# Side-chain replacements in a nanobody against a plasmid stabilization protein

The target was a plasmid stabilization protein from Pseudomonadota: MRVRLSRRAETDLIEITDFIALDNSERASEFEDGLLEHAHKIAQAPLGYVERPELKKGIRSCAHGAYVIFFTIDDQGVRIERILHGARDLGSSRDSVAPRTSDAELL

The starting nanobody, numbered sequentially along its chain, was: QVQLVESGGGLVQAGGSLRLSCAASGFTGDIRIVAWYRQAPGKEREWVAAILVSFGLPKYADSVKGRFTISRDNAKNTVYLQMNSLKPEDTAVYYCYVLSSGQYWGQGTQVTVSA

Predicted structure:
Amino acid sequence: MRVRLSRRAETDLIEITDFIALDNSERASEFEDGLLEHAHKIAQAPLGYVERPELKKGIRSCAHGAYVIFFTIDDQGVRIERILHGARDLGSSRDSVAPRTSDAELL
Amino acid sequence: QVQLVESGGGLVQAGGSLRLSCAASGFTGDIRIVAWYRQAPGKEREWVAAILVSFGLPKYADSVKGRFTISRDNAKNTVYLQMNSLKPEDTAVYYCYVLSSGQYWGQGTQVTVSA
């Protein structure tokens, strides 16, 4: 399935990478590449990701480090809607971040 | 008109503390990133600390982690740098930086740490 970023998600990514680049431009590039690679992985099996209808109809989410990728699926494939900073899930042996109810205001 | 007004610099003994302030005003667009940079004599300007404002997310240069704390006042548009356990190597002109619709710099405030 094809994957693309919404205009808002492109802005999110730019802000995050600019922030990382203040310290380390190589790490900023690695974050951008890793996020785009993760987006392509989502597009391989997008229906396997958790739905969040309490946030917005049709929205799904996936953790990416300290961030959460929000996306929808349409006739053109996967659209990344937002990339937001989330909270770490402390009840897990892995680094995971769960969307919060307040995230609905950003979608 | 955009203004960035820095204050709180001065002379302090090693091991001491200072708190820098940067009052930001006149912005019509969203403030996205706020930061502190510093420049020692004969050196290049270097990044010290920043906040990604949309997330309230702070970040620090390795040389200042655990000693410096960046924060932003909820009453707004004032950024602080709390500098603890100061070392002579921290001696520099400290600059406030804001990313909004463009990049904006303060005039700088001198911090001098004596041995």
């Amino acid at each position: 399935m094809r994957v693309r970023l919404s205009r808002r998600a492109e802005t999110d990514l730019i802000e995050i990478t600019d922030f990382i680049a203040l310290d380390n431009s190589e790490r900023a590039s690695e974050f951008e590449d890793g996020l785009l690679e993760h987006a392509h992985k989502i597009a391989q099996a997008p229906l396997g990701y958790v739905e969040r209808p309490e946030l917005k109809k049709g929205i799904r989410s996936c953790a990416h480090g300290a961030y959460v990728i929000f996306f929808t699926i349409d006739d053109q494939g996967v659209r990344i809607e937002r990339i937001l900073h989330g909270a770490r899930d402390l009840g897990s042996s892995r680094d995971s971040v769960a969307p919060r109810t307040s995230d609905a205001e950003l979608l | 008109q955009v203004q960035l007004v820095e204050s709180g610099g001065g002379l302090v003994q090693a091991g001491g503390s200072l708190r820098l302030s940067c009052a930001a005003s006149g912005f019509t667009g969203d403030i996205r990133i706020v930061a502190w940079y510093r420049q020692a004599p004969g050196k290049e300007r270097e990044w010290v600390a920043a906040i990604l404002v949309s997330f309230g997310l702070p970040k620090y240069a390795d040389s200042v982690k655990g000693r410096f704390t960046i924060s932003r006042d909820n009453a707004k548009n004032t950024v602080y740098l709390q500098m603890n356990s100061l070392k002579p190597e921290d001696t520099a002109v400290y600059y406030c930086y804001v990313l909004s619709s463009g990049q904006y710099w303060g005039q700088g405030t001198q911090v001098t740490v004596s041995a």

Nothing here was measured; all structures and outcomes are computed predictions.

## Gly56→Asp

For Gly56→Asp, the predicted outcome was a gain of affinity. Neither glycine nor aspartate made a lasting contact with the target from this CDR2 position, so the contacts did not explain the gain. Removing a flexible glycine may have steadied the loop. This variant became the template, the best design so far and the basis for the next replacements.

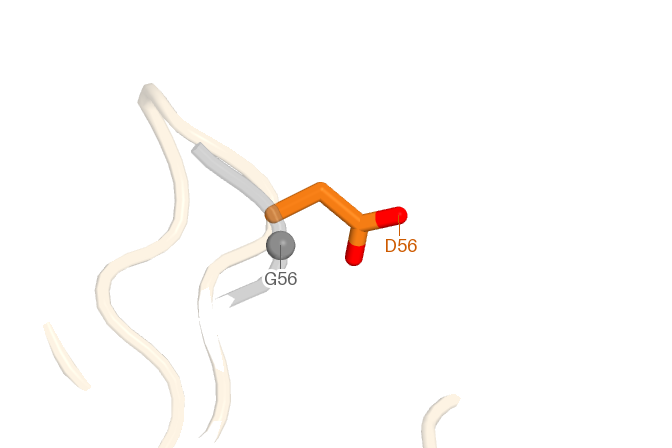
Gly56→Asp, with the old residue in gray and the new in orange; target residues, blue in the close-ups, are too distant to be drawn here. Here and below, any dashes link polar atoms that lie close in one sampled model; the text goes by what most predictions agree on, which may be fewer bonds.

## Ile33→Leu + Ile51→Val

With Ile33→Leu + Ile51→Val, the modelled association with the target seemed to deteriorate sharply. Ile33 in CDR1 had rested against target Asp18 and Phe19, whereas leucine kept only Phe19. CDR2 position 51 merely grazed that ring with either side chain, but neighbouring Ala50 lost its contact with it. The fit around target Phe19 had probably been disturbed, and neither replacement was kept.

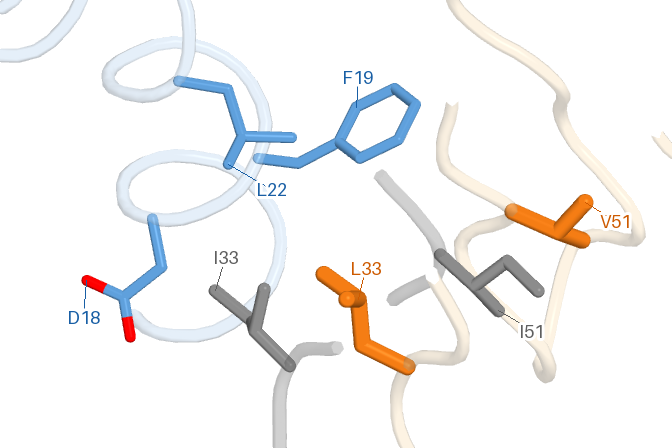
Ile33→Leu + Ile51→Val beside target Asp18, Phe19 and Leu22.

## Leu57→Phe + Lys59→His

Upon Leu57→Phe + Lys59→His, the complex was predicted to form far less readily. In the template's CDR2, Leu57 lay against target Phe19 and His85, while Lys59 touched Phe19 and hydrogen-bonded to the backbone of target Ile20. The variant could not be placed reliably and was dropped. Phenylalanine may have been too bulky, or histidine too short to reach the backbone.

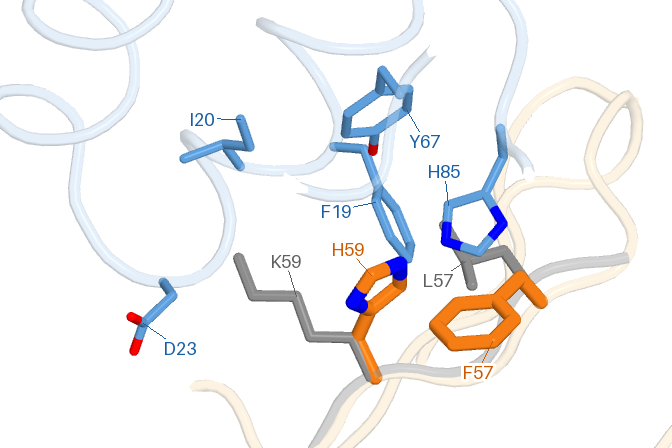
Leu57→Phe + Lys59→His laid onto the template's pose, with target Phe19, Ile20, Asp23, Tyr67 and His85.

## Leu52→Asp

Leu52→Asp brought a large predicted loss of affinity. This CDR2 leucine had covered Glu15, Ile16 and Phe19 on the target helix, and with aspartate no dependable binding mode emerged. The replacement presumably removed hydrophobic packing while setting a poorly solvated negative charge beside target Glu15. Leucine stayed.

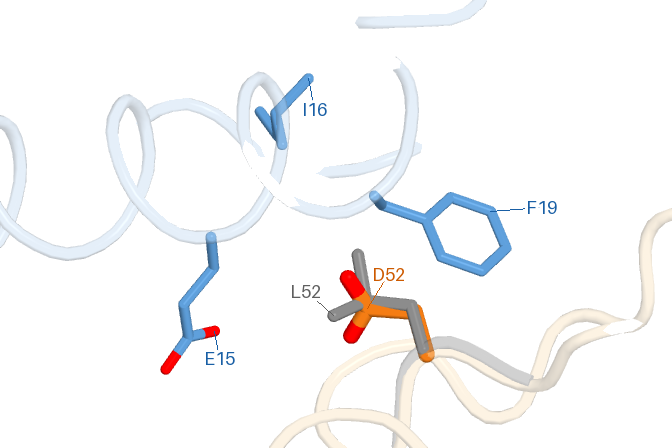
Leu52→Asp with target Glu15, Ile16 and Phe19.

## Ile33→Val

With Ile33→Val, the computed association seemed to weaken greatly. The template's isoleucine contacted target Asp18 and Phe19, but the valine variant had no well-defined position on the target. Valine keeps the β-branch and is a carbon smaller, whereas the leucine tried earlier keeps the size and moves the branch. The site therefore appeared to need isoleucine's reach, and perhaps its shape, and Ile33 was retained.

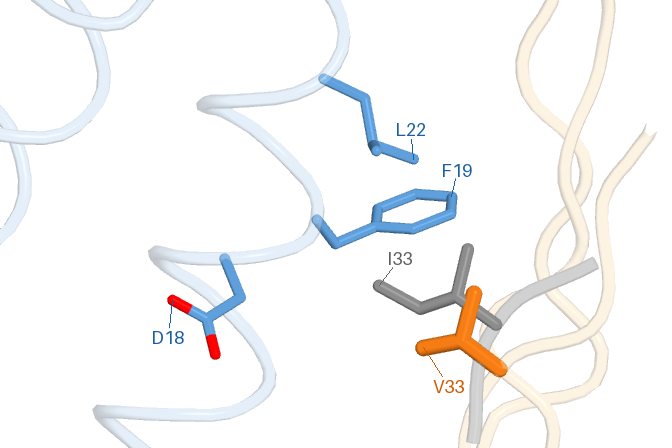
Ile33→Val near target Asp18, Phe19 and Leu22.

## Phe55→Tyr + Leu57→Ile

Upon Phe55→Tyr + Leu57→Ile, the modelled complex formed much less readily. Phe55 in CDR2 had nestled among target Ile16, Tyr67, Leu84 and His85, with binder Leu57 alongside on target Phe19 and His85. The variant's placement was too uncertain to read contacts from. A hydroxyl in a largely nonpolar patch, or a new β-branch at position 57, could have been responsible. The pair was discarded.

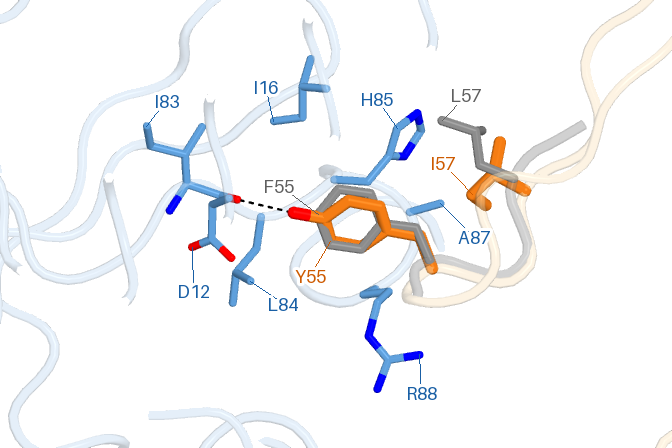
Phe55→Tyr + Leu57→Ile among target residues including Asp12, Ile16, Leu84 and His85.

## Phe55→Met + Pro58→Thr

For Phe55→Met + Pro58→Thr, the prediction was a gain of affinity. Methionine kept the contacts with target Ile16 and Leu84, gave up Tyr67 and His85, and reached Asp12. Binder Thr58, like the proline, only brushed target Phe19, and binder Lys59 picked up target Leu22. A flexible, nonpolar chain may have suited the patch, or losing proline may have relaxed CDR2; the two effects could not be separated. Both replacements entered the template.

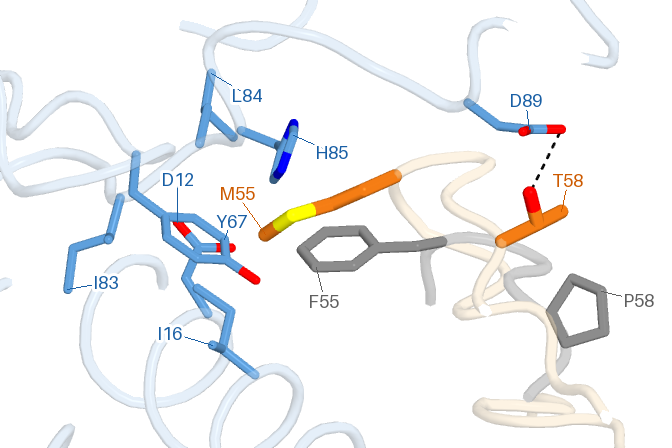
Phe55→Met + Pro58→Thr with target residues including Asp12, Ile16, Tyr67, Leu84 and His85.

## Thr58→Leu + Lys59→Leu

With Thr58→Leu + Lys59→Leu, the predicted association deteriorated severely, and the template stood. Lys59 had touched target Phe19 and Leu22, hydrogen-bonded to the Phe19 backbone and formed a salt bridge with Asp23. Leucine can make neither polar interaction, which may be why the nanobody shifted. Leu59 now met target Phe19 and Val97, and position 58 exchanged its faint contact with Phe19 for target Arg100.

The shift was felt elsewhere. Binder Trp47 traded target Leu22 for Phe19, binder Tyr37 took up Leu22, binder Ile33 gained target Glu15, and binder Leu57 lost Phe19.

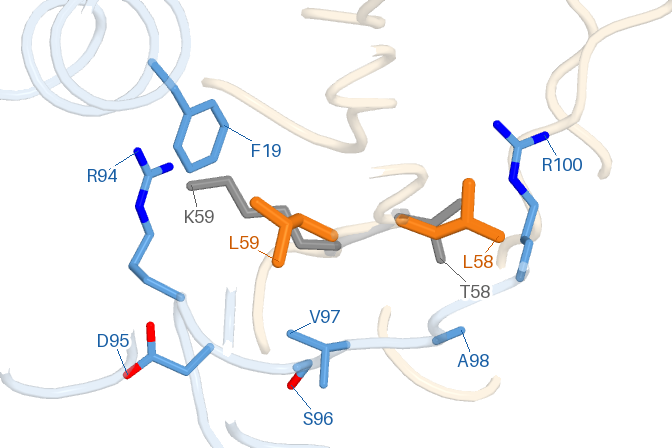
Thr58→Leu + Lys59→Leu, with the old binder laid onto the new pose, near target residues including Phe19, Val97 and Arg100.

## Asp56→Asn

Upon Asp56→Asn, the complex was predicted to form about as readily. Neither side chain engaged the target in a sustained way. Since the neutral amide did as well as the acid, the earlier gain at this position probably did not depend on negative charge. The template kept Asp56.

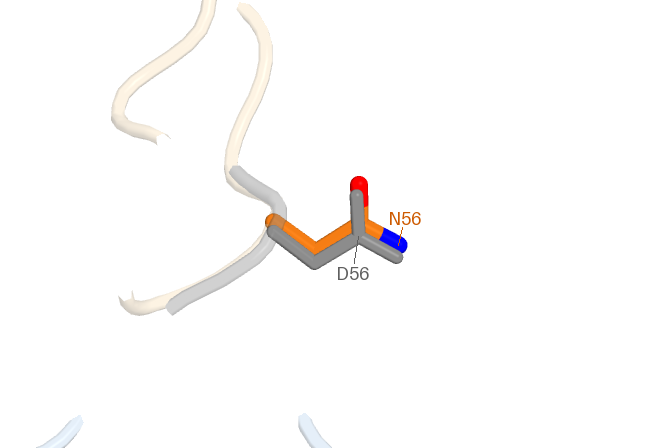
Asp56→Asn, with no target residue near enough to draw.

## Lys59→Met

For Lys59→Met, the computed outcome was a large loss of affinity. No trustworthy complex was obtained, and lysine stayed. Methionine could in principle mimic lysine's aliphatic stem against target Phe19 and Leu22, but it lacks the ammonium group that bound the Phe19 backbone and Asp23. This single replacement suggested that the charged tip mattered.

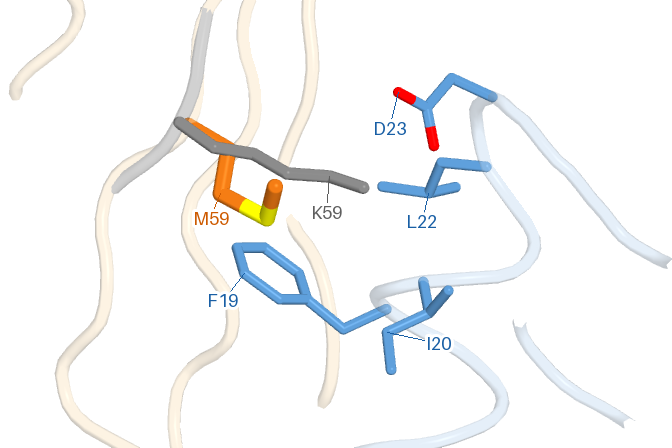
Lys59→Met laid onto the template's pose, with target Phe19, Ile20, Leu22 and Asp23.

## Tyr97→Phe

With Tyr97→Phe, the modelled association seemed to hold. Either ring at this CDR3 position only skimmed target Leu22, so the hydroxyl apparently contributed little to the interface. With nothing gained, Tyr97 remained in the template.

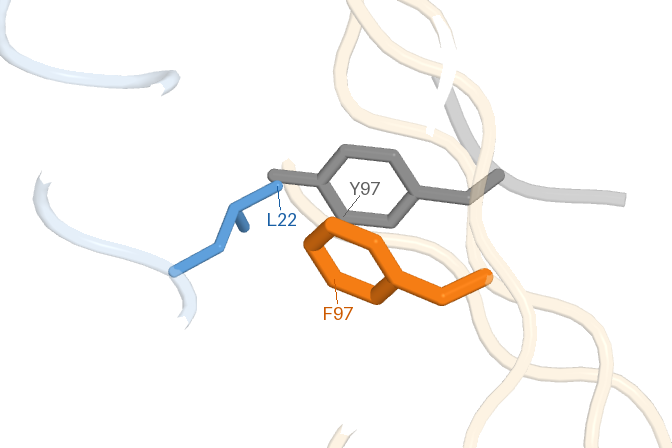
Tyr97→Phe next to target Leu22.

## Lys59→Leu

Upon Lys59→Leu alone, the predicted complex formed far less readily. The variant found no convincing orientation and was set aside. Like methionine, leucine offered hydrocarbon for target Phe19 and Leu22, but nothing to replace the backbone hydrogen bond or the salt bridge to target Asp23. This replacement was thus damaging even without the change at binder position 58.

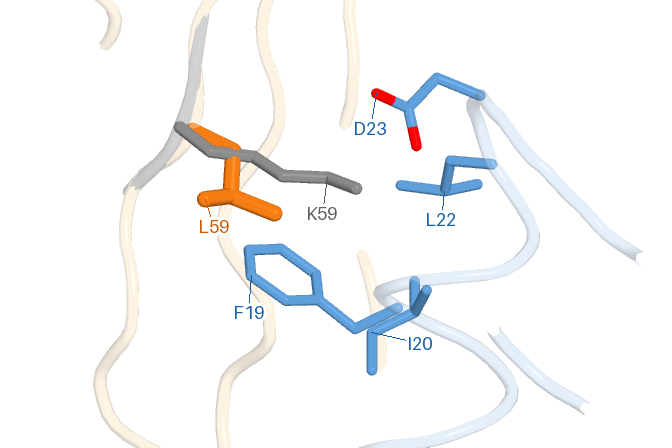
Lys59→Leu superposed on the template's pose, beside target Phe19, Ile20, Leu22 and Asp23.

## Arg32→Pro

Arg32→Pro gave a predicted gain of affinity. The CDR1 arginine had formed a salt bridge with target Asp18 in the template, whereas proline leaned against target Glu15. Binder Met55 gained target His85, while binder Trp47 and Lys59 both lost target Leu22.

In the starting design the arginine had paired with Glu15 instead, so its bridge may have been mobile and worth little. Proline, which restricts the backbone, may have held the loop in a suitable shape. This variant became the template.

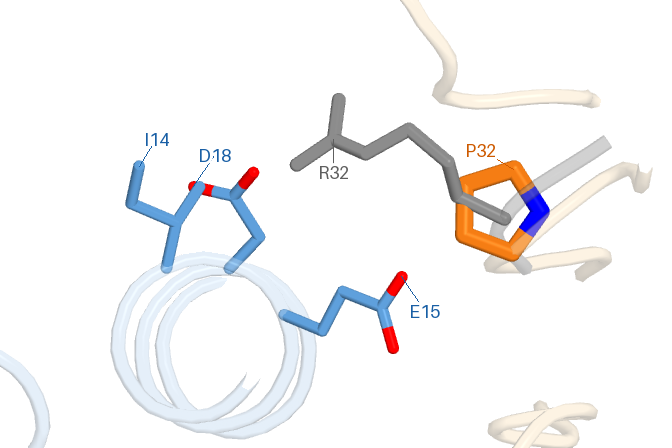
Arg32→Pro with target Ile14, Glu15 and Asp18.

## Leu99→Lys + Ser101→Asp

With Leu99→Lys + Ser101→Asp, the computed association seemed unchanged. In CDR3, lysine preserved leucine's contact with target Asp18 and added a salt bridge to it, while position 101 had no stable partner before or after. The cost of desolvating the charges may have offset the new ion pair. Neither replacement was carried forward.

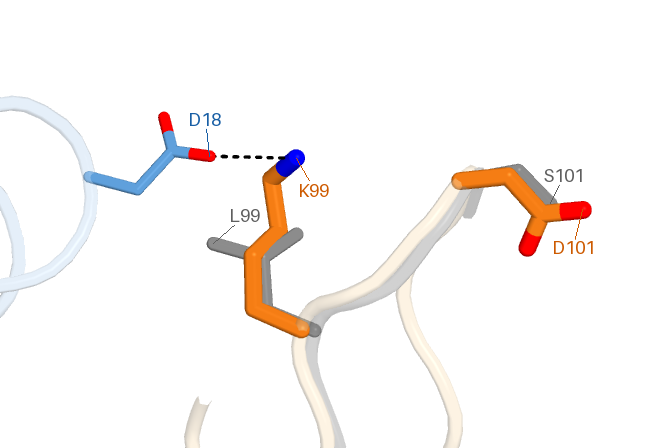
Leu99→Lys + Ser101→Asp with target Asp18.

## Gly29→His

Upon Gly29→His, the modelled complex formed about as readily as before. This CDR1 position made no persistent contact with the target as either residue. There was apparently room for an imidazole ring but no partner for it, and the template kept glycine.

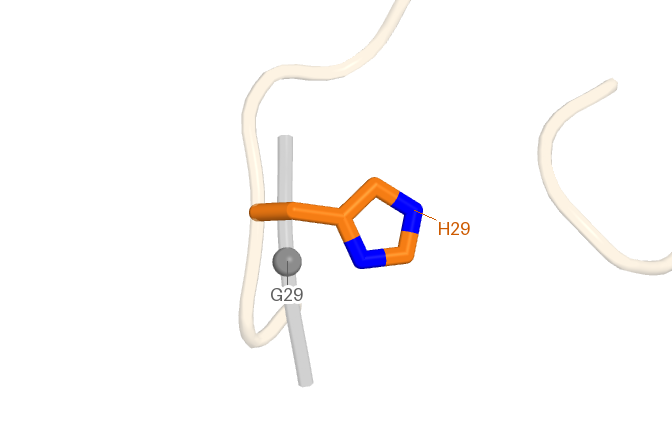
Gly29→His, with no target residue close enough to show.

## Gln103→Glu

For Gln103→Glu, the prediction was essentially no change in affinity. Neither the amide nor the acid held on to the target from this part of CDR3. The added charge probably lay too far from the acidic target helix to matter, and Gln103 was retained.

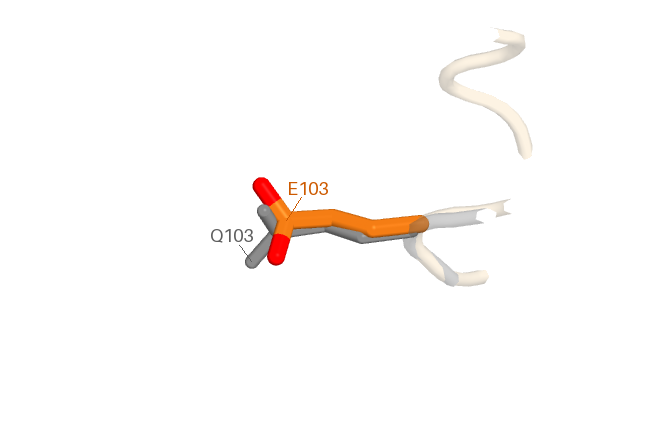
Gln103→Glu, with no target residue within drawing distance.

## Ile51→Tyr + Ser54→Tyr

With Ile51→Tyr + Ser54→Tyr, the predicted association worsened greatly. In the template's CDR2, Ile51 had only a glancing contact with target Phe19, and Ser54 hydrogen-bonded to target Glu15. The variant could not be positioned with any certainty and was rejected. A large ring might have distorted the loop at position 51 or broken the hydrogen bond at 54, but neither was tested alone.

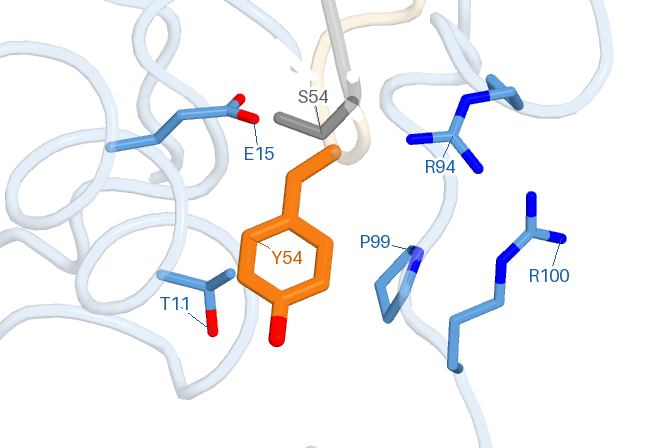
Ser54→Tyr with target Thr11, Glu15, Arg94, Pro99 and Arg100.

## Asp30→Pro + Leu99→Lys

Upon Asp30→Pro + Leu99→Lys, the complex was computed to form about as readily. CDR1 position 30 had no consistent target contact as either residue. Lys99 again kept the contact with target Asp18 and added a salt bridge, and again the variant showed no net benefit. The template was left as it was.

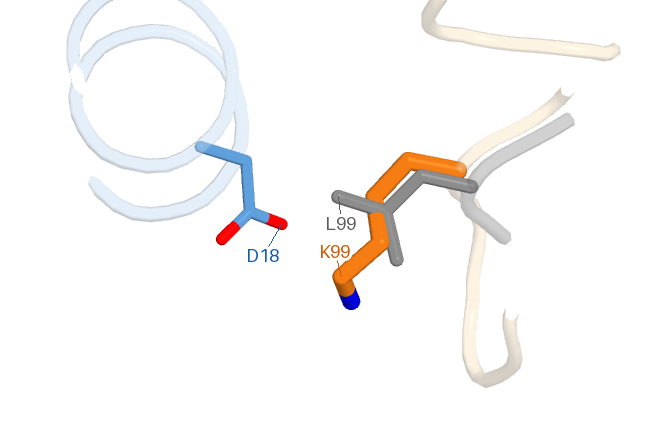
Leu99→Lys beside target Asp18.

## The final design: Arg32→Pro + Phe55→Met + Gly56→Asp + Pro58→Thr

The best design overall carried these four replacements. It was predicted to bind far better than the starting nanobody, and its interface was modelled with confidence.

Its sequence was: QVQLVESGGGLVQAGGSLRLSCAASGFTGDIPIVAWYRQAPGKEREWVAAILVSMDLTKYADSVKGRFTISRDNAKNTVYLQMNSLKPEDTAVYYCYVLSSGQYWGQGTQVTVSA

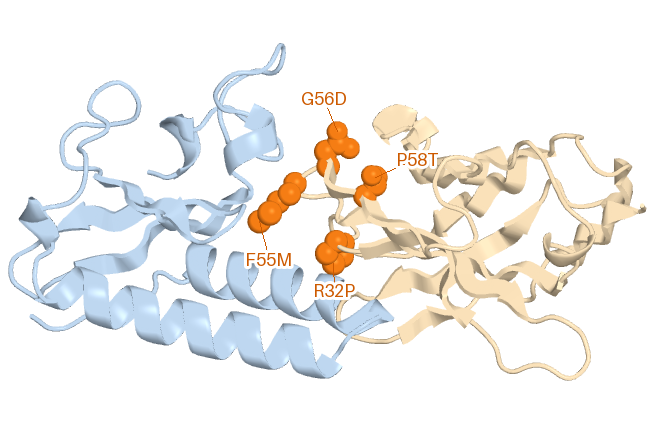
The whole final complex, with the target in pale blue, the binder in pale orange and the side chains that differ from the start as orange spheres.

## What this target wanted from a binder

The predictions favored a close hydrophobic fit around target Phe19, supplied by binder Ile33, Ala50, Leu52 and Leu57. Beside it, the flexible, nonpolar Met55, introduced together with Thr58, spanned target Asp12, Ile16, Tyr67, Leu84 and His85 in the final model. Binder position 59 called for a long, positively charged side chain, with lysine bonding to the backbone of target Phe19 and Ile20 and pairing with Asp23.

Around this core, binder Pro32 and the hydrogen-bonding Ser54 met target Glu15, while binder Trp47, Tyr97 and Leu99 touched target Asp23, Leu22 and Asp18, respectively. Proline at 32 and aspartate or asparagine at 56 were favored, possibly for their effect on loop shape.

The predictions argued against shortening Ile33, putting an acid at 52 or making 59 nonpolar. Aromatic replacements at 51, 54 and 57 and tyrosine at 55 also looked risky, though they were tried only in pairs. Acidic as the target helix was, a salt bridge to its Asp18 brought no evident advantage; predicted affinity depended more on preserving the aliphatic core and Lys59.